Scientist: A glutamate stands out in this site, paired with an arginine from each helix of the binder. It belongs to the target, a GatB/YqeY domain-containing protein from unclassified Candidatus Margulisiibacteriota.

The target sequence is: MLYQKISDDIKQSMKEKNTARLEVLRMIKSKIMTVDARGELSEEDIIKIIKSYQKSLKDAMEQTTALGRNEEAKTLSEEIRIVDEYLPKMLSEEELKKLITAIINQNGYTSSSDFGKVMKELKTKNSNIDGNTARTIINEILT

The starting minibinder, 66 residues long, is: SFYLNIYLDIFFFFRKIFRELYFYIYEASGGGDEGDEELERLDKLRYEVFTKLDDIKELIKEIESQ

Computed backbone of the complex, before any changes:
């Protein structure tokens, strides 16, 4: 899952001497290990840690930019983009509609009583879903 | 601010130091998994250092906002 991906990518980044990715991933892992000595964090908890870390990078980038420290701001900007790779992407409305339609068609869901099943499977496939938009789309298809 | 610039100098200095230490341990272990315990101890130390640096940053911001 996400923690294992982070751990595997740390090993790969060490081999490749990918310093920017290593900086990001080591800090994320260190925050996870401090909070969760037993490895019991859910994926949602790990995502919260990653989002919080990205916010701190954005704050540092704004401060370096405001103080004219442009090389350091550029380094932080690259790291922010790398962090995005480990966060669930927010789907566009079109992408969300395509995914919802695929779920409905693949499982043969046909009625509003299937709404909860569609929503549950959708959240399993992507944990960063706009619930209001998803509900609107599902209702349109399952009328 | 003068003190935020000092903070950022320290922040980036420690990032460089930890990066060098990670690679030193990795290469000393032969590039395999044998250094994992030492790397994890370094992870914990890094978290503690940067947590304290964040506390210092927030204190600087609080003082300068008065």
């Amino acid at each position: 899952m996400l923690y294992q991906k982070i751990s595997d990518d740390i090993k790969q980044s060490m081999k490749e001497k990918n310093t920017a990715r290593l900086e990001v991933l080591r800090m994320i892992k260190s925050k996870i290990m401090t909070v969760d000595a037993r490895g019991e964090l859910s994926e949602e908890d790990i995502i919260k840690i990653i989002k919080s870390y990205q916010k701190s990078l954005k704050d540092a980038m704004e401060q370096t930019t405001a103080l004219g420290r442009n090389e350091e701001a550029k380094t932080l900007s690259e790291e922010i983009r790398i962090v995005d790779e480990y966060l669930p992407k927010m789907l566009s409305e079109e992408e969300l509609k395509k995914l919802i339609t695929a779920i409905i068609n693949q499982n043969g869901y046909t009625s509003s009583s299937d709404f909860g099943k569609v929503m549950k499977e959708l959240k399993t496939k992507n944990s960063n879903i706009d619930g209001n938009t998803a509900r609107t789309i599902i209702n349109e298809i399952l009328t | 601010s003068f003190y935020l610039n000092i903070y950022l100098d320290i922040f980036f200095f420690f990032r460089k130091i930890f990066r060098e230490l990670y690679f030193y341990i990795y290469e000393a272990s032969g590039g395999g998994d044998e250094g994992d315990e030492e790397l994890e101890r370094l992870d914990k130390l890094r978290y503690e250092v940067f947590t304290k640096l964040d506390d210092i940053k927030e204190l600087i911001k609080e003082i300068e906002s008065q």

Colleague: Every structure and binding outcome here comes from a predictive model, with nothing measured. Each trial is compared with the parent, the best design so far.

Scientist: Does N5F with Y26L weaken binding?

Colleague: Yes, the prediction is that it does. On the binder's first helix, Phe5 keeps the backbone hydrogen bond to target Arg69 but loses the other hydrogen bond Asn5 makes there. Leu26 still meets target Met14, while binder Phe23 loses target Met14 and Lys17. Either mutation could be responsible.

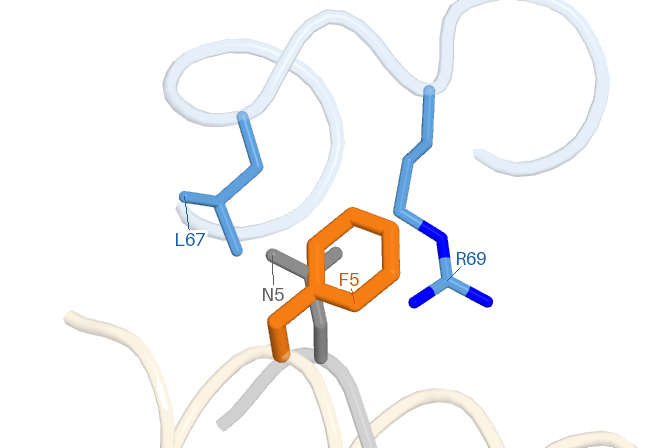
N5F is shown near target Leu67 and Arg69, with the old side chain gray, the new one orange and target residues blue. Here and below, any dashes link polar atoms that lie close in one sampled model; the description keeps to bonds found in a majority of the models.

Scientist: Does F12E strengthen the binder's hold?

Colleague: No, predicted binding gets much weaker. Phe12, on the first helix, lies against target Thr64, Glu72 and Leu76. Glutamate keeps only Glu72, bringing like charges together. Repulsion and lost nonpolar packing probably both contribute.

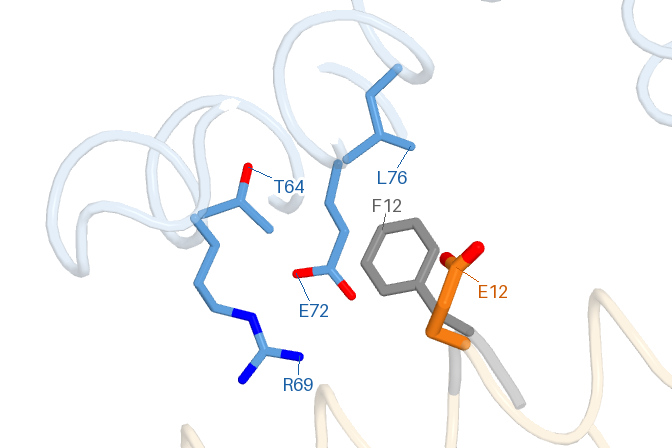
F12E is shown with target Thr64, Arg69, Glu72 and Leu76.

Scientist: Would F23Y bind any differently from the parent?

Colleague: No, essentially no differently in the model. This first-helix ring still rests on target Met14, Lys17 and Leu22, though it leaves Thr19. The added hydroxyl seems tolerated, but the mutation is not kept.

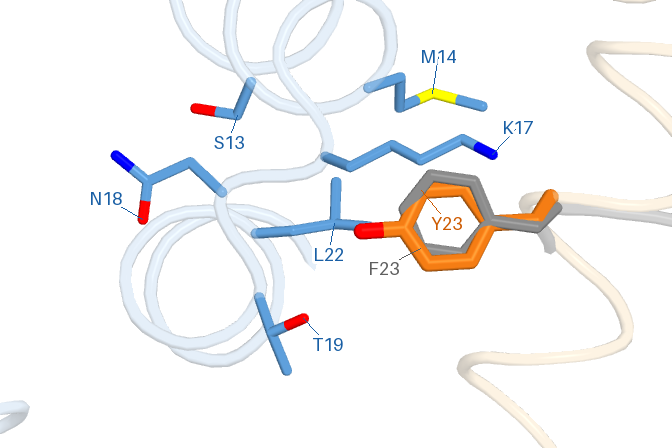
F23Y is shown with target Met14, Lys17, Thr19 and Leu22.

Scientist: Consider F12Y with R19H. Does the pair raise, lower or preserve binding?

Colleague: It lowers predicted binding. Binder Tyr12 keeps target Glu72 but loses Thr64 and Leu76, while His19, further along the first helix, touches target Thr19 as the arginine does. Binder Arg46 also loses target Met27. A hydroxyl may suit position 12 poorly, though its effect is not isolated.

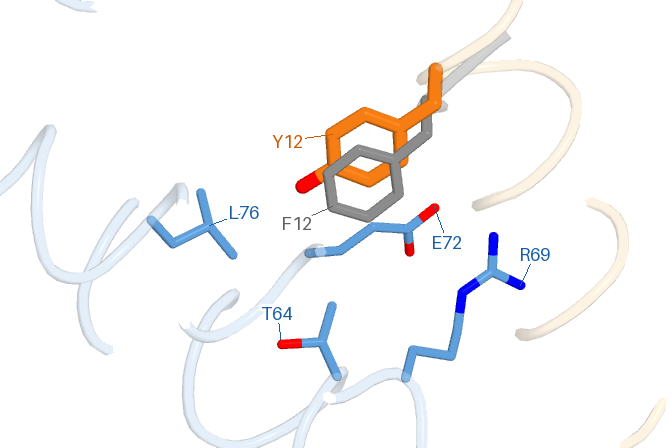
F12Y is shown with target Thr64, Arg69, Glu72 and Leu76.

Scientist: What is your verdict on R15N with L39E: a help, a hindrance or neither?

Colleague: A large hindrance, as computed. Arg15, on the first helix, forms salt bridges with target Glu23 and Glu79, whereas the short, neutral asparagine only grazes Glu23. Binder Arg46 loses its bridge to Glu23 too. On the second helix, Glu39 gains a bridge to target Arg26, apparently too little to compensate.

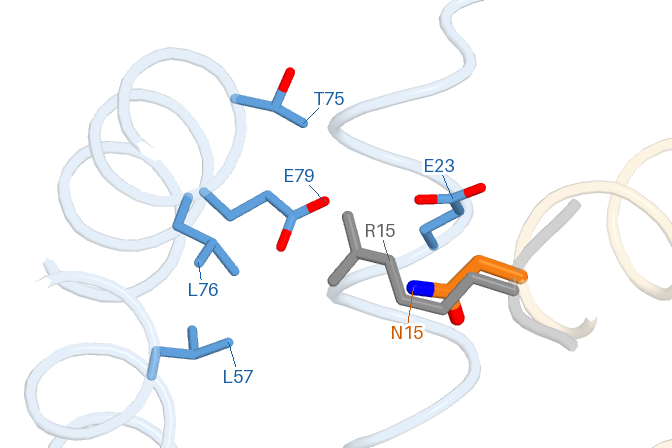
R15N is shown with target Glu23, Leu57, Leu76 and Glu79.

Scientist: Is the variant with Y26W and E40D stronger or weaker than the parent?

Colleague: Neither, it is predicted to be about on par. The binder's larger Trp26 reaches target Lys15 as well as Met14. Asp40, on the second helix, stays against target Met33 and adds a salt bridge to Lys29. The extra contacts bring no evident benefit.

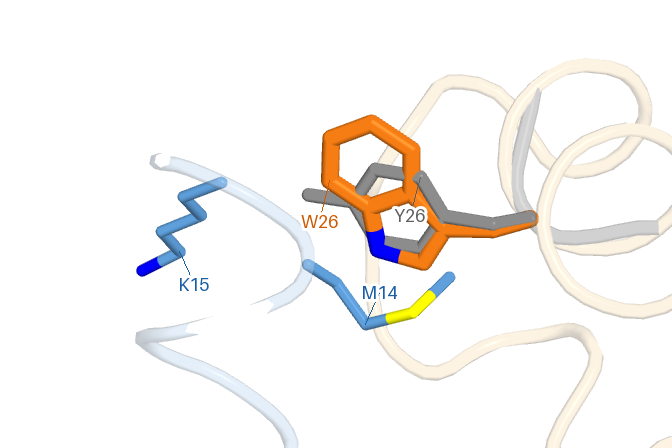
Y26W is shown with target Met14 and Lys15.

Scientist: Does F12M with R46G weaken binding?

Colleague: Yes, in the model it does. Binder Met12 keeps only target Glu72. Glycine at 46, on the second helix, gives up the bridge to target Glu23 and the contact with Met27, and may loosen the helix. Binder Asp43 also loses its bridge to target Arg26. The blame cannot be assigned to one mutation.

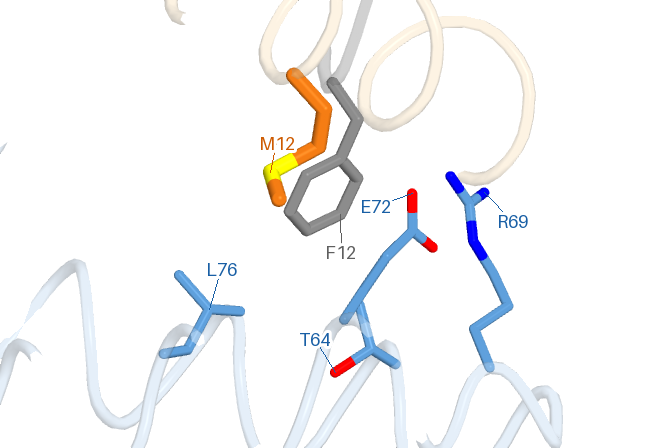
F12M is shown with target Thr64, Arg69, Glu72 and Leu76.

Scientist: Does F11Y with F23Y strengthen the hold on the target?

Colleague: No, computed binding stays roughly where it is. On the first helix, Phe11 has no lasting target contact, and Tyr11 merely brushes target Leu57 and Leu76. Binder Tyr23 hydrogen-bonds to target Thr19 but leaves Met14, perhaps an even trade.

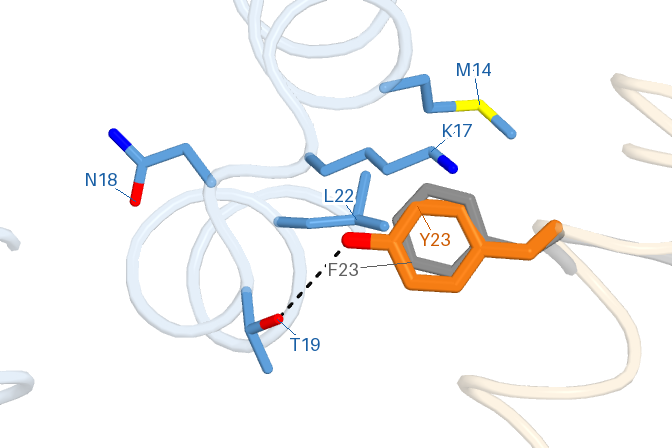
F23Y is shown with target Met14, Lys17, Thr19 and Leu22.

Scientist: Would R15A with L39V bind any differently from the parent?

Colleague: Yes, far more weakly, by prediction. Binder Ala15 cannot bridge to target Glu23 and Glu79, and a new bridge from binder Arg19 to Glu23 does not rescue the design. Val39, like the leucine, hardly reaches the target. Both trials removing Arg15 fare badly, suggesting its charge and reach matter, although both also alter position 39.

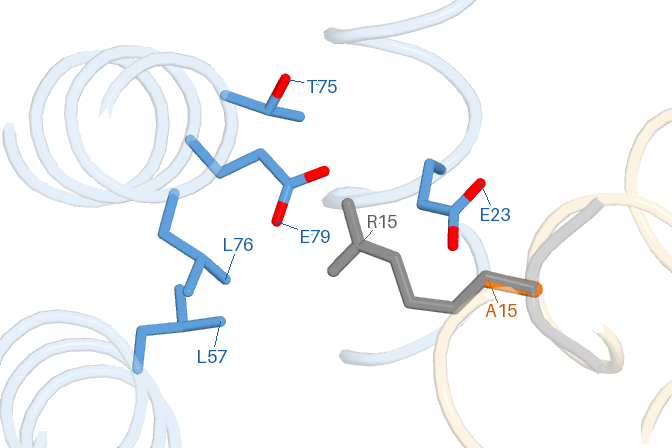
R15A is shown with target Glu23, Leu57, Leu76 and Glu79.

Scientist: Consider L8Y. Does it raise, lower or preserve binding?

Colleague: It raises predicted binding, and this variant replaces the starting design as parent. Leu8, on the first helix, touches target Thr64 and Arg69. Tyrosine keeps those, extends to Ala60, Gln63 and Leu67, and hydrogen-bonds to Gln63. Binder Phe12 loses target Thr64, but the broad ring with its polar tip seems to more than repay that.

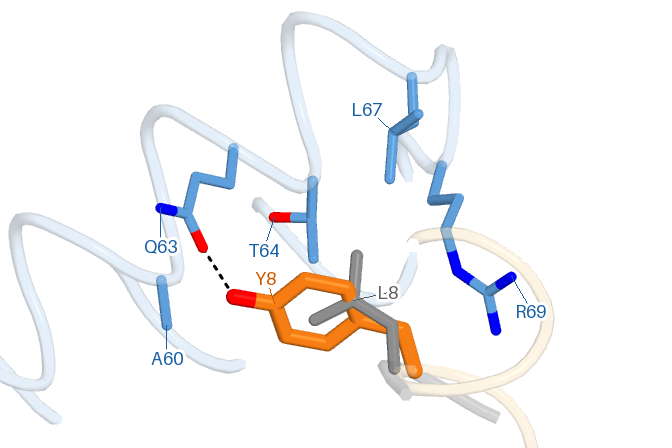
L8Y is shown with target Ala60, Gln63, Thr64, Leu67 and Arg69.

Scientist: Is S1I with D9H a help, a hindrance or neither?

Colleague: A large hindrance, the model says. Ile1, at the binder's tip, settles against target Leu67. On the first helix, His9 still hydrogen-bonds to target Arg69, but the salt bridge from Asp9 is gone. Histidine is mostly neutral, so lost charge pairing is a plausible cause, though Ile1 may contribute.

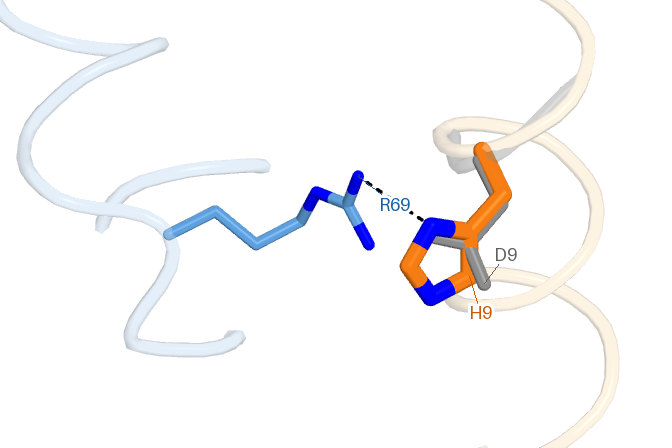
D9H is shown with target Arg69.

Scientist: Is the variant with R19I and K44L stronger or weaker than the parent?

Colleague: Stronger, as predicted, and both mutations join L8Y in the new parent. Binder Arg19 touches target Thr19, whereas Ile19 lies against Leu22 and Glu23. On the second helix, Leu44 rests on target Met33, which the lysine only skims. Binder Phe12 also regains target Thr64. Better nonpolar packing is a likely reason, but neither mutation can be credited alone.

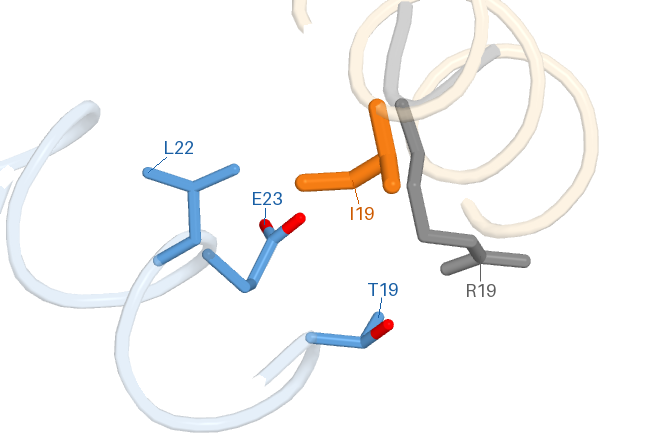
R19I is shown with target Thr19, Leu22 and Glu23.

Scientist: Does F23S with D43N weaken binding?

Colleague: Yes, it is expected to. The binder's small Ser23 loses the ring's contacts with target Met14, Lys17 and Leu22. On the second helix, neutral Asn43 forfeits the salt bridge to target Arg26 and scarcely meets Ser30 and Met33. Binder Ile19 loses its packing too, so the cost may be shared.

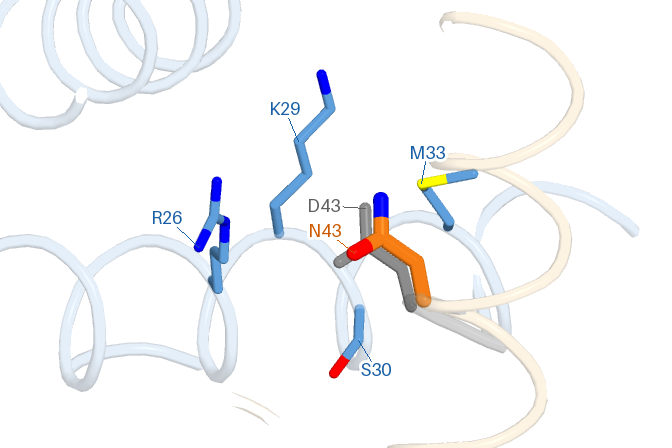
D43N is shown with target Arg26, Lys29, Ser30 and Met33.

Scientist: Does K57R with K61L strengthen the binder's hold?

Colleague: No, modelled binding stays about level. Late in the second helix, Lys57 hydrogen-bonds to target Gln63, while Arg57 and Leu61 only graze it. This edge seems to contribute little, and the parent stands.

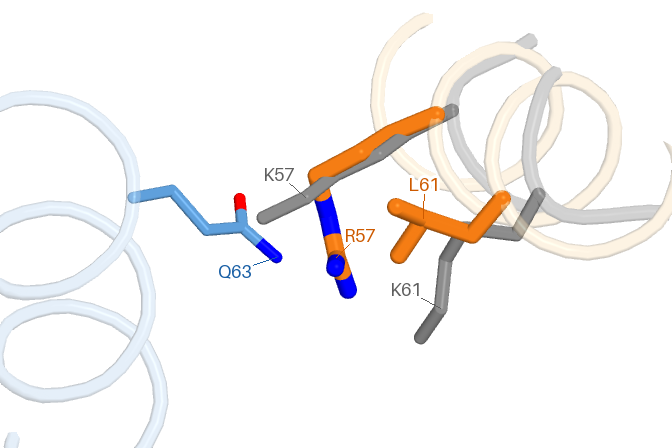
K57R and K61L are shown with target Gln63.

Scientist: Would F23Y make any difference on the present parent?

Colleague: No, essentially none is predicted. Binder Tyr23 keeps target Lys17 and Leu22 and trades Met14 for a hydrogen bond to Thr19, while binder Phe12 loses target Thr64. Either ring seems to serve, and Phe23 stays.

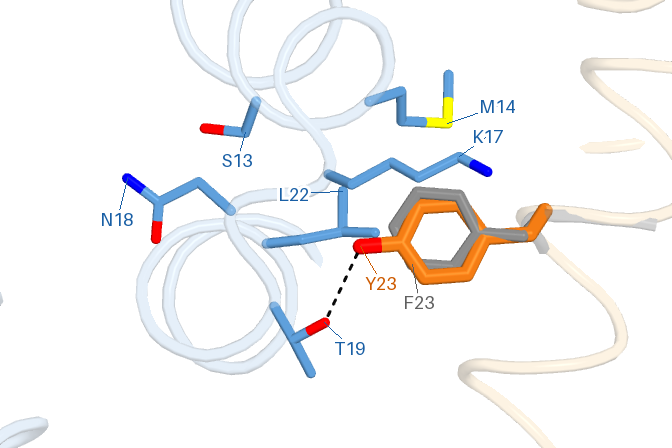
F23Y is shown with target Met14, Lys17, Thr19 and Leu22.

Scientist: Consider R46L. Does it raise, lower or preserve binding?

Colleague: It roughly preserves computed binding, and is not carried forward. Binder Leu46 loses the bridge to target Glu23 but keeps Met27 and adds Arg26. That bridge appears dispensable when the replacement still packs against the target.

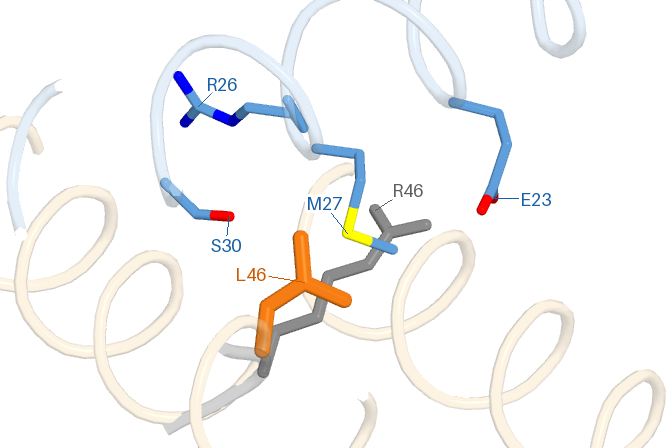
R46L is shown with target Glu23, Arg26, Met27 and Ser30.

Scientist: Which design comes out best overall?

Colleague: The one carrying L8Y, R19I and K44L, which has a confidently modelled interface and is predicted to bind better than the start.

Its sequence is: SFYLNIYYDIFFFFRKIFIELYFYIYEASGGGDEGDEELERLDLLRYEVFTKLDDIKELIKEIESQ

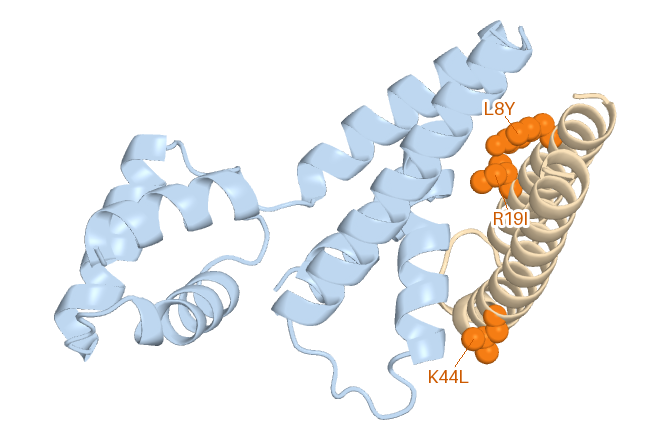
The final complex is shown with the target pale blue, the binder pale orange and the side chains that differ from the start as orange spheres.

Scientist: What does this target want from a binder?

Colleague: The predictions favor aromatic rings along the binder's first helix: tyrosine at 8 for target Gln63 and its neighbors, phenylalanine at 12 for target Thr64 and Leu76, and either ring at 23 for target Lys17 and Leu22. They also favor nonpolar Ile19 and Leu44, tried only together, against target Leu22 and Met33.

The favored charges are binder Arg15 facing target Glu23 and Glu79, Asp9 facing target Arg69, and Asp43 facing target Arg26, each inferred from paired mutations. Binder position 46 accepts arginine or leucine, and 57 and 61 tolerate the changes tried. The predictions argue against neutralizing those favored charges, shrinking position 23 to serine, or replacing Phe12, especially with an acid beside target Glu72.